The target is a bacterial DUF1330 domain-containing protein.

Target sequence: MSRTSVDDSSAYDHRMAKGYWVVAYRWVSDPDALAKYGAQAGPVVLAEGGRFVVRGGKATGREHGAAERTVVVEFPSYDAAVAAYESDAYQAAVRILDGVAERDFRIVEGPE

Starting nanobody (VHH), numbered sequentially along the chain: QVQLQESGGGLVQAGGSLRLSCAASGYTLSNLIMAWYRQAPGKEREFVAAIITKALTDYADSVKGRFTISRDNAKNTVYLQMNSLKPEDTAVYYCAALDYSDRDFSMYWGQGTQVTVSS

Backbone model:
């Protein structure tokens, strides 16, 4: 192994790119259902190493964006963000929102 | 921070009842969402019930109509009344406190109490 085995073996300096949930609500018709969803979904976020970066703060709409509830969650990796969404626990929580909310839900990779 | 201690678990015949208690210290419960979770051996911890506000509660489908969550803010205690118990309810039951008031969502767990339902 010549020079390549040395430079990348310092993986202790590398950090994984973060994963993000970027969730823009289009509408919510039942705020009690939203609260129940939040109480069940929040623990899933924490269990997968997630951290709320934005949680329903003041929002302004521009272009096609709505001034509605917006949530951004940071996870330690893209795969962790996907696993959180696909978990049985999260999928049970998301059913609380059936018929009472619509969301533009994106899972995206971000920087380290 | 918040310290939670469950009690009231034990062995009970199918069809019987148990009342679990979760006493909190360190913080006032009235500002927290309180929940019960359970974990059977070899399974993931699952949601059982939550008391979100004074008037708002939520239950897993598997326990609706049989379990009731309540709180006594004067005693800083949350309860889970479990009626019509089934062998499938056998698990370690955990009390949890969820602080949604901060920018960073925080969660605290108790040590758990064993519930065993025999047929």
């Amino acid at each position: 192994m010549s020079r390549t085995s040395v430079d990348d073996s310092s993986a202790y300096d590398h950090r994984m790119a973060k994963g993000y949930w970027v969730v823009a609500y289009r509408w919510v018709s039942d705020p009690d259902a939203l609260a129940k969803y939040g109480a069940q979904a929040g623990p899933v976020v924490l269990a997968e190493g997630g951290r709320f970066v934005v949680r329903g703060g003041k929002a302004t709409g521009r272009e096609h964006g709505a001034a509605e509830r917006t949530v951004v969650v940071e996870f330690p990796s893209y795969d962790a963000a996907v696993a959180a969404y696909e978990s049985d626990a999260y999928q049970a929580a998301v059913r609380i929102l059936d018929g009472v909310a619509e969301r533009d839900f994106r899972i995206v990779e971000g920087p380290e | 921070q918040v310290q939670l201690q469950e009690s009231g678990g034990g062995l009970v015949q199918a069809g019987g009842s148990l009342r679990l208690s979760c006493a909190a210290s360190g913080y006032t419960l009235s500002n927290l969402i309180m929940a019960w979770y359970r974990q059977a051996p070899g399974k993931e911890r699952e949601f059982v019930a939550a008391i979100i506000t004074k008037a708002l509660t939520d239950y897993a489908d598997s326990v609706k109509g049989r379990f009731t969550i309540s709180r006594d803010n004067a005693k800083n205690t949350v309860y889970l009344q479990m009626n019509s118990l089934k062998p499938e309810d056998t698990a370690v039951y955990y009390c949890a406190a969820l602080d949604y008031s901060d920018r960073d969502f925080s969660m605290y767990w108790g040590q758990g109490t064993q519930v065993t339902v025999s047929s």

All structures here, and the effect of every mutation, are inferred from computer predictions rather than measured.

## Variant 1: R103D

With R103D, predicted binding to the target drops sharply. The binder's R103, in CDR3, only grazes target F52 and R55, yet the aspartate variant has no reliable binding pose. Reversing the charge might disturb the loop, but such faint contacts don't explain so large a loss.

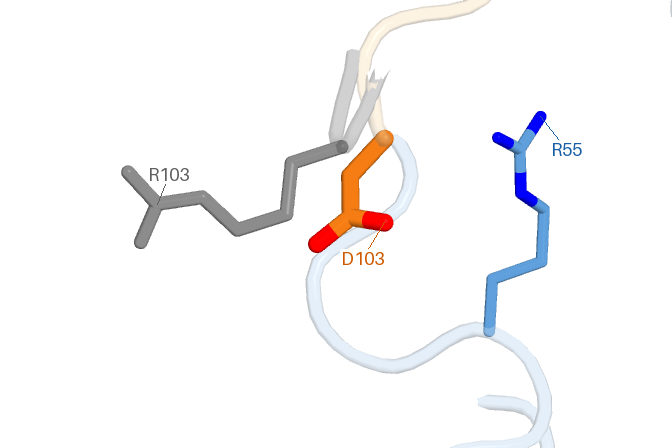
R103D overlaid on the parent's pose, with the old side chain in gray, the new one in orange and target R55 in blue. The close-ups each come from a single predicted structure, whose polar contacts are dashed; some don't hold up in repeat predictions, and the text doesn't count them.

## Variant 2: F105V

Incorporating F105V is expected to reduce affinity greatly. In the parent sequence, this CDR3 phenylalanine lies across G42, P43 and L46 of a target helix and reaches F52 on a target strand. With valine, the binder cannot be placed with confidence, plausibly because this parent cannot spare so much nonpolar contact.

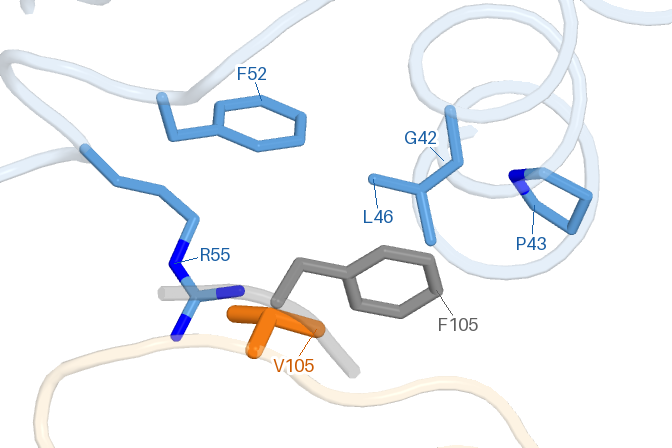
F105V overlaid on the parent's pose, with target G42, P43, L46, F52 and R55.

## Variant 3: L56M

L56M leaves the binder's modelled hold on the target far looser than the parent's. L56, in CDR2, rests against target D32 and K36, one helical turn apart. Methionine is also hydrophobic, but no dependable pose emerges, which suggests that its flexible, unbranched chain is a poor substitute for leucine's shape.

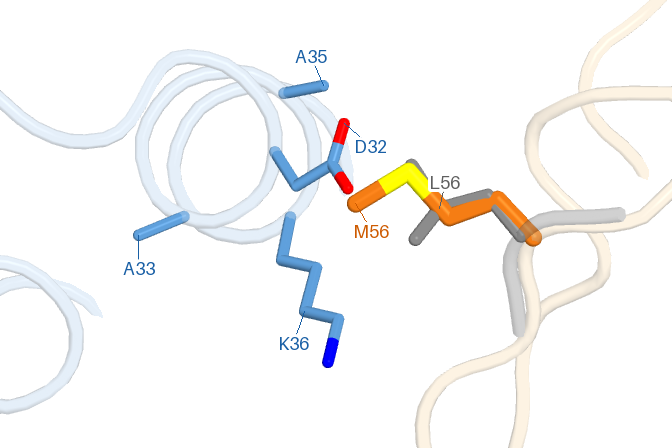
L56M overlaid on the parent's pose, with target D32, A33, A35 and K36.

## Variant 4: L98I

The L98I variant is predicted to bind much more weakly than the parent sequence. The binder's L98, in CDR3, sits against target P43. Isoleucine merely moves the branch closer to the backbone, yet the binding mode becomes uncertain, so side-chain shape probably matters here too.

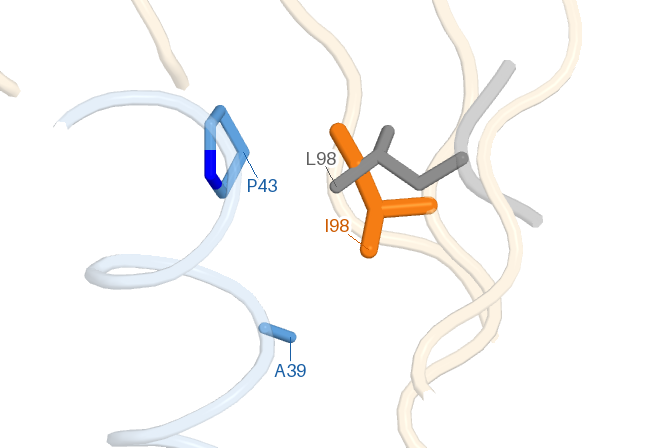
L98I beside target A39 and P43.

## Variant 5: D58W

Computed binding falls steeply with D58W. In CDR2, D58 lies against target K36 and hydrogen-bonds to target Q40. Tryptophan replaces a small negative group beside a lysine with a bulky, neutral ring system, and either the size or the lost charge could explain why no convincing complex forms.

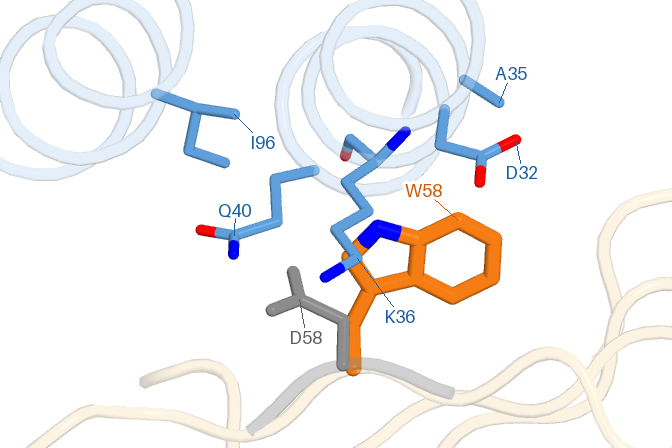
D58W overlaid on the parent's pose, with target residues including K36, Q40 and I96.

## Variant 6: D58M

Introducing D58M is predicted to cost a great deal of affinity. Methionine is much slimmer than tryptophan, but it too leaves the binder without a settled position. That points away from bulk alone and toward the aspartate's charge or polarity beside target K36 and Q40.

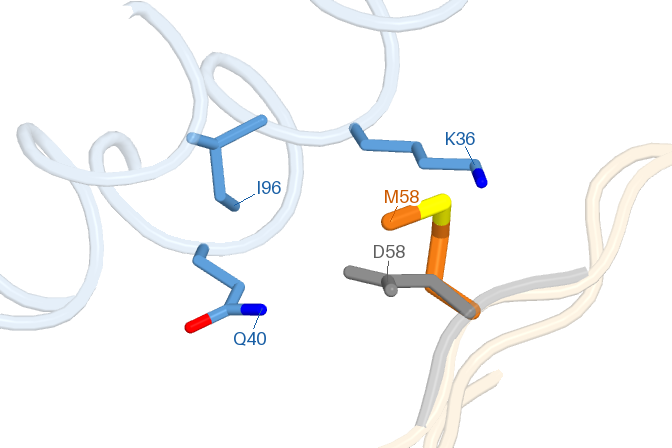
D58M overlaid on the parent's pose, with target K36, Q40 and I96.

## Variant 7: M107L

M107L makes the predicted grip on the target far tighter. Methionine at this CDR3 position touches only target P43, whereas leucine touches both P43 and L46. Its branched tip appears to suit this nonpolar stretch of helix, covering neighbouring turns with a less flexible side chain. M107L becomes part of the parent sequence.

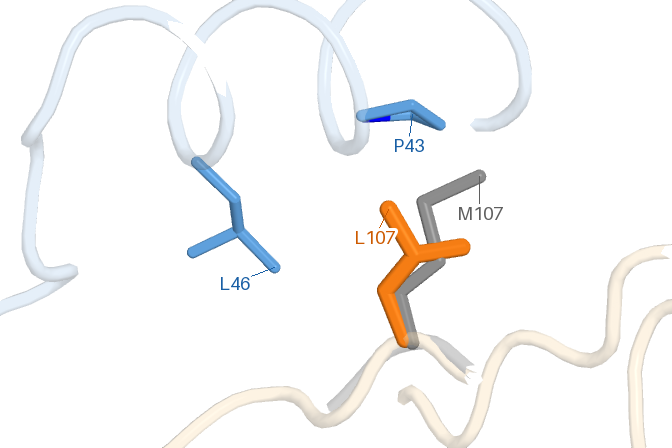
M107L beside target P43 and L46.

## Variant 8: L56F

For the L56F variant, modelled binding is far weaker than that of the new parent sequence. The binder's leucine still meets target D32 and K36, while phenylalanine gives no trustworthy pose. Taken with L56M, this suggests that hydrophobicity alone is not enough against this part of the helix.

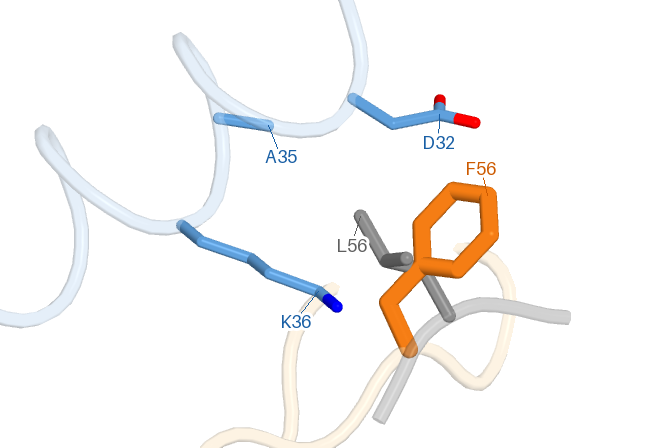
L56F beside target D32, A35 and K36.

## Variant 9: D58I

Given D58I, predicted binding drops heavily, and the binder's placement becomes unclear. In the current parent, D58 still contacts target K36 but no longer hydrogen-bonds to target Q40. That bond is therefore unlikely to be the whole reason aspartate is preferred. Having a negative charge near the lysine is an explanation that fits all three replacements.

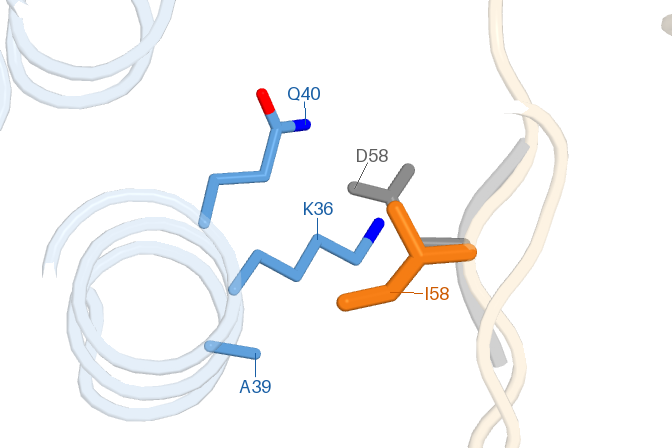
D58I overlaid on the parent's pose, with target K36, A39 and Q40.

## Variant 10: D102G

Incorporating D102G is expected to boost affinity. This CDR3 residue hydrogen-bonds to target R55 through its backbone, so the bond survives removal of the side chain. The unchanged contact doesn't explain the gain, though glycine may let the loop meet the target strand with less strain. D102G joins M107L in the parent sequence.

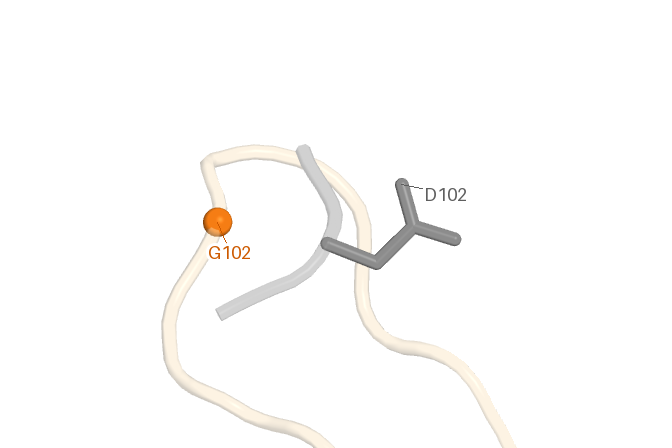
D102G, with no target residue near enough to be drawn.

## Variant 11: L98Y

L98Y leaves the computed hold looser than the parent's. Tyrosine keeps the contacts that leucine now makes with target A39 and P43, and adds a hydrogen bond to the A39 backbone. However, binder Y100 and G102 lose their backbone hydrogen bonds to target R55, and binder F105 comes off target P43. The larger ring seems to gain its local bond by displacing the rest of CDR3.

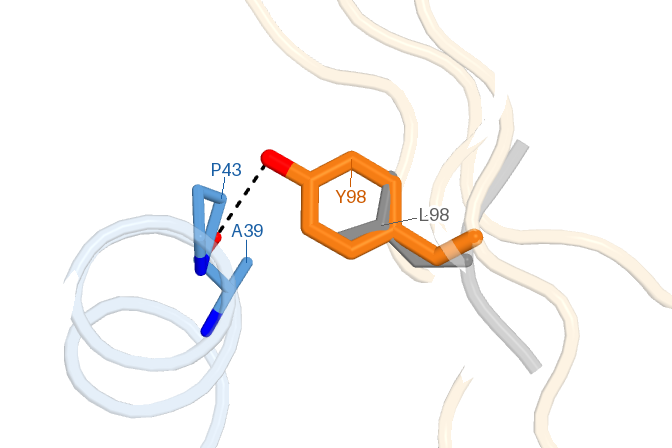
L98Y beside target A39 and P43.

## Variant 12: L56R

Predicted binding of the L56R variant is much weaker than that of the parent sequence. The binder adopts a different pose, with the arginine against target W27 instead of D32 and K36. One might expect a salt bridge to D32, but a long, positive side chain may be poorly accommodated so close to K36.

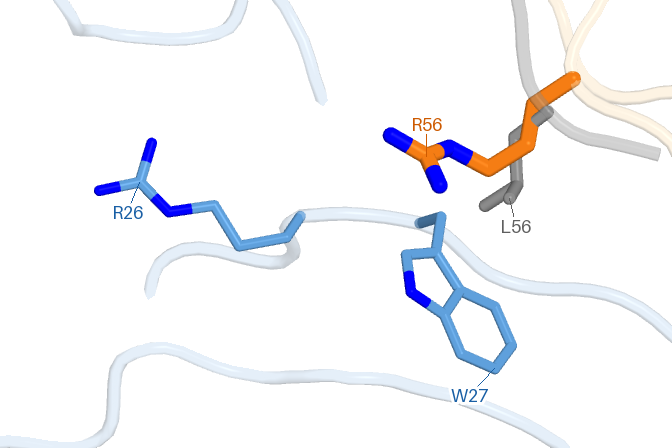
L56R with the parent overlaid on the variant's pose, beside target R26 and W27.

## Variant 13: F105E

With F105E, modelled binding declines. Glutamate makes no consistent contact where phenylalanine covers target G42, P43, L46 and F52, as might be expected of a charge facing a nonpolar patch. The effect also spreads along CDR3: binder L98 loses target A39, and binder Y100 and G102 lose their backbone hydrogen bonds to target R55.

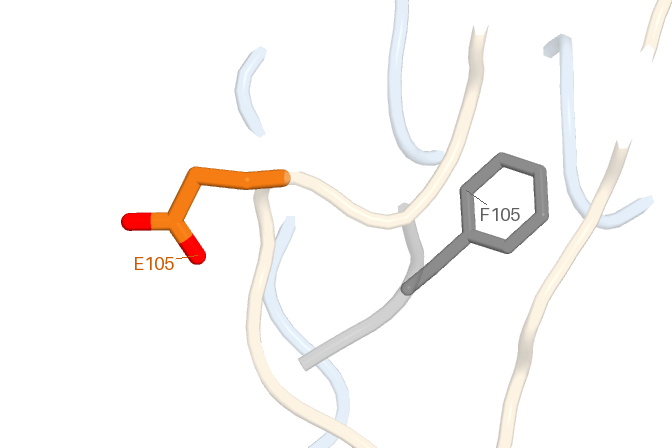
F105E with the parent overlaid on the variant's pose and no target residue near enough to be drawn.

## Variant 14: L56Q

Introducing L56Q is predicted to lower affinity severely. Glutamine could in principle hydrogen-bond to target D32 or K36, but the variant finds no well-defined pose. Although both target residues are charged, the binder's leucine probably fits against their carbon portions in a way that none of its replacements reproduces.

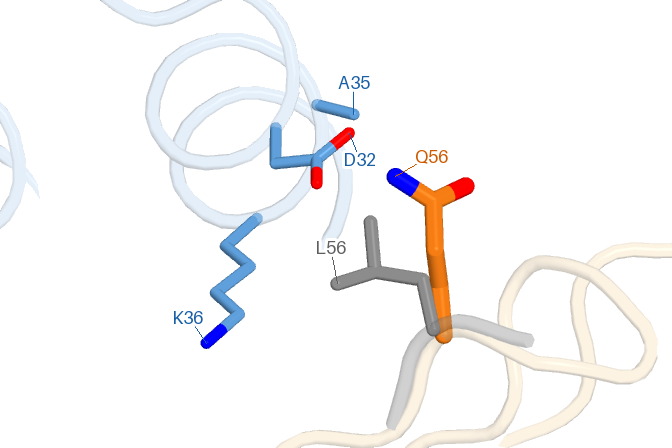
L56Q overlaid on the parent's pose, with target D32, A35 and K36.

## Variant 15: F105V

F105V, now on the M107L/D102G parent, makes the predicted hold tighter. Valine gives up the ring's contacts with target G42, P43 and L46, keeps target F52 and picks up target R55, shifting this position from the helix toward the strand.

The same mutation is strongly unfavorable in the starting sequence. One reading is that binder L107 now covers target L46 as well as P43, making the ring dispensable. But the two backgrounds also differ by D102G, so neither mutation alone can be credited with the reversal. F105V is kept in the parent sequence.

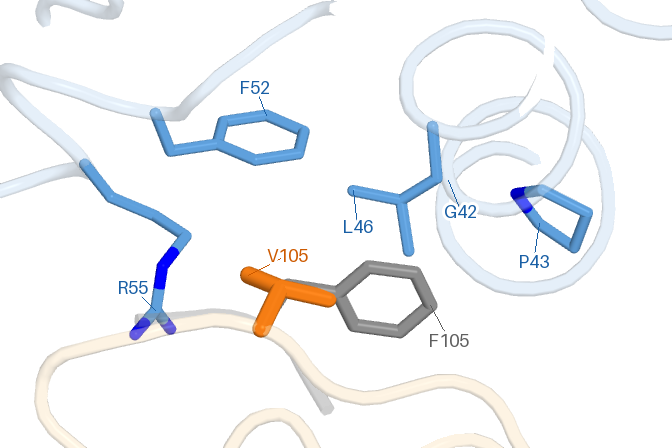
F105V beside target G42, P43, L46, F52 and R55.

## Variant 16: L98Q

The L98Q variant is computed to bind far more weakly than the parent sequence. The binder's leucine contacts target A39 and P43, whose side chains offer an amide no hydrogen-bonding partner, and glutamine yields no reliable pose. Together with L98I and L98Y, this suggests that the site selects for both leucine's shape and its nonpolar character.

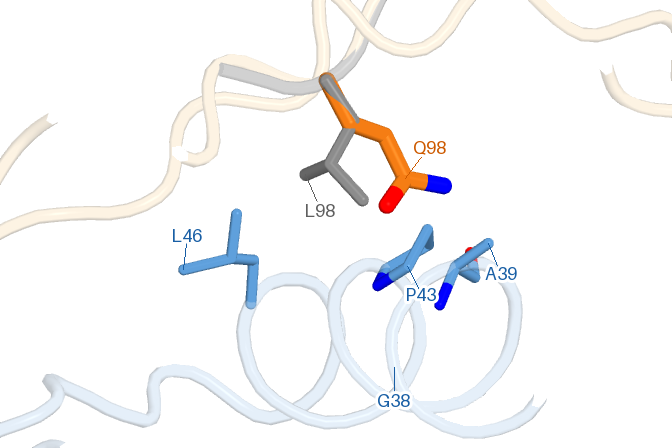
L98Q overlaid on the parent's pose, with target G38, A39, P43 and L46.

## What this target wants from a binder

The best design is M107L/D102G/F105V, which has a confidently modelled interface and is predicted to bind far better than the start.

Final sequence: QVQLQESGGGLVQAGGSLRLSCAASGYTLSNLIMAWYRQAPGKEREFVAAIITKALTDYADSVKGRFTISRDNAKNTVYLQMNSLKPEDTAVYYCAALDYSGRDVSLYWGQGTQVTVSS

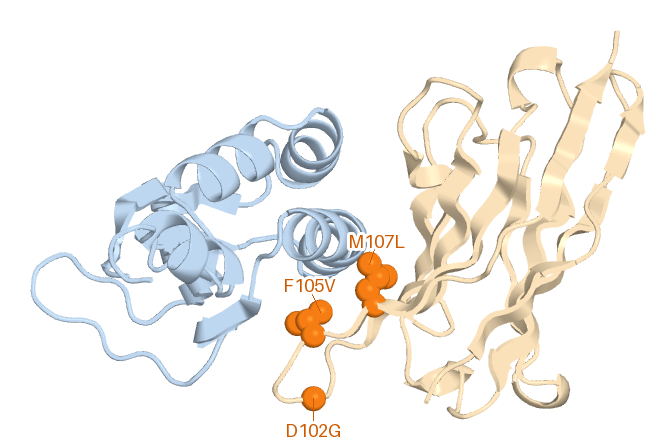
The whole final complex, with the target in pale blue, the binder in pale orange and the M107L/D102G/F105V positions as orange spheres.

The predictions favor a binder that covers the target's helical surface from D32 to L46 with closely fitting, mostly nonpolar side chains. Leucine is preferred at binder position 56 against target D32 and K36, at 98 against A39 and P43, and at 107 against P43 and L46. Aspartate is preferred at binder position 58, beside target K36. Binder I33, F47 and I52 also contact this surface, and binder Y100 hydrogen-bonds to the backbone of target G38, but no variant tests those positions.

On the strand side, target R55 is held by backbone hydrogen bonds from binder Y100, G102 and R103. Here the predictions favor glycine over aspartate at 102 and arginine over aspartate at 103. They also favor a nonpolar residue at binder position 105 against target F52: phenylalanine in the starting background, and valine once M107L/D102G is present.

The predictions argue against hydrophobic replacements for binder D58, a negative charge at 103 or 105, and even conservative-looking swaps at 56 and 98. They also disfavor gaining a local hydrogen bond at the expense of CDR3's backbone bonds to target R55.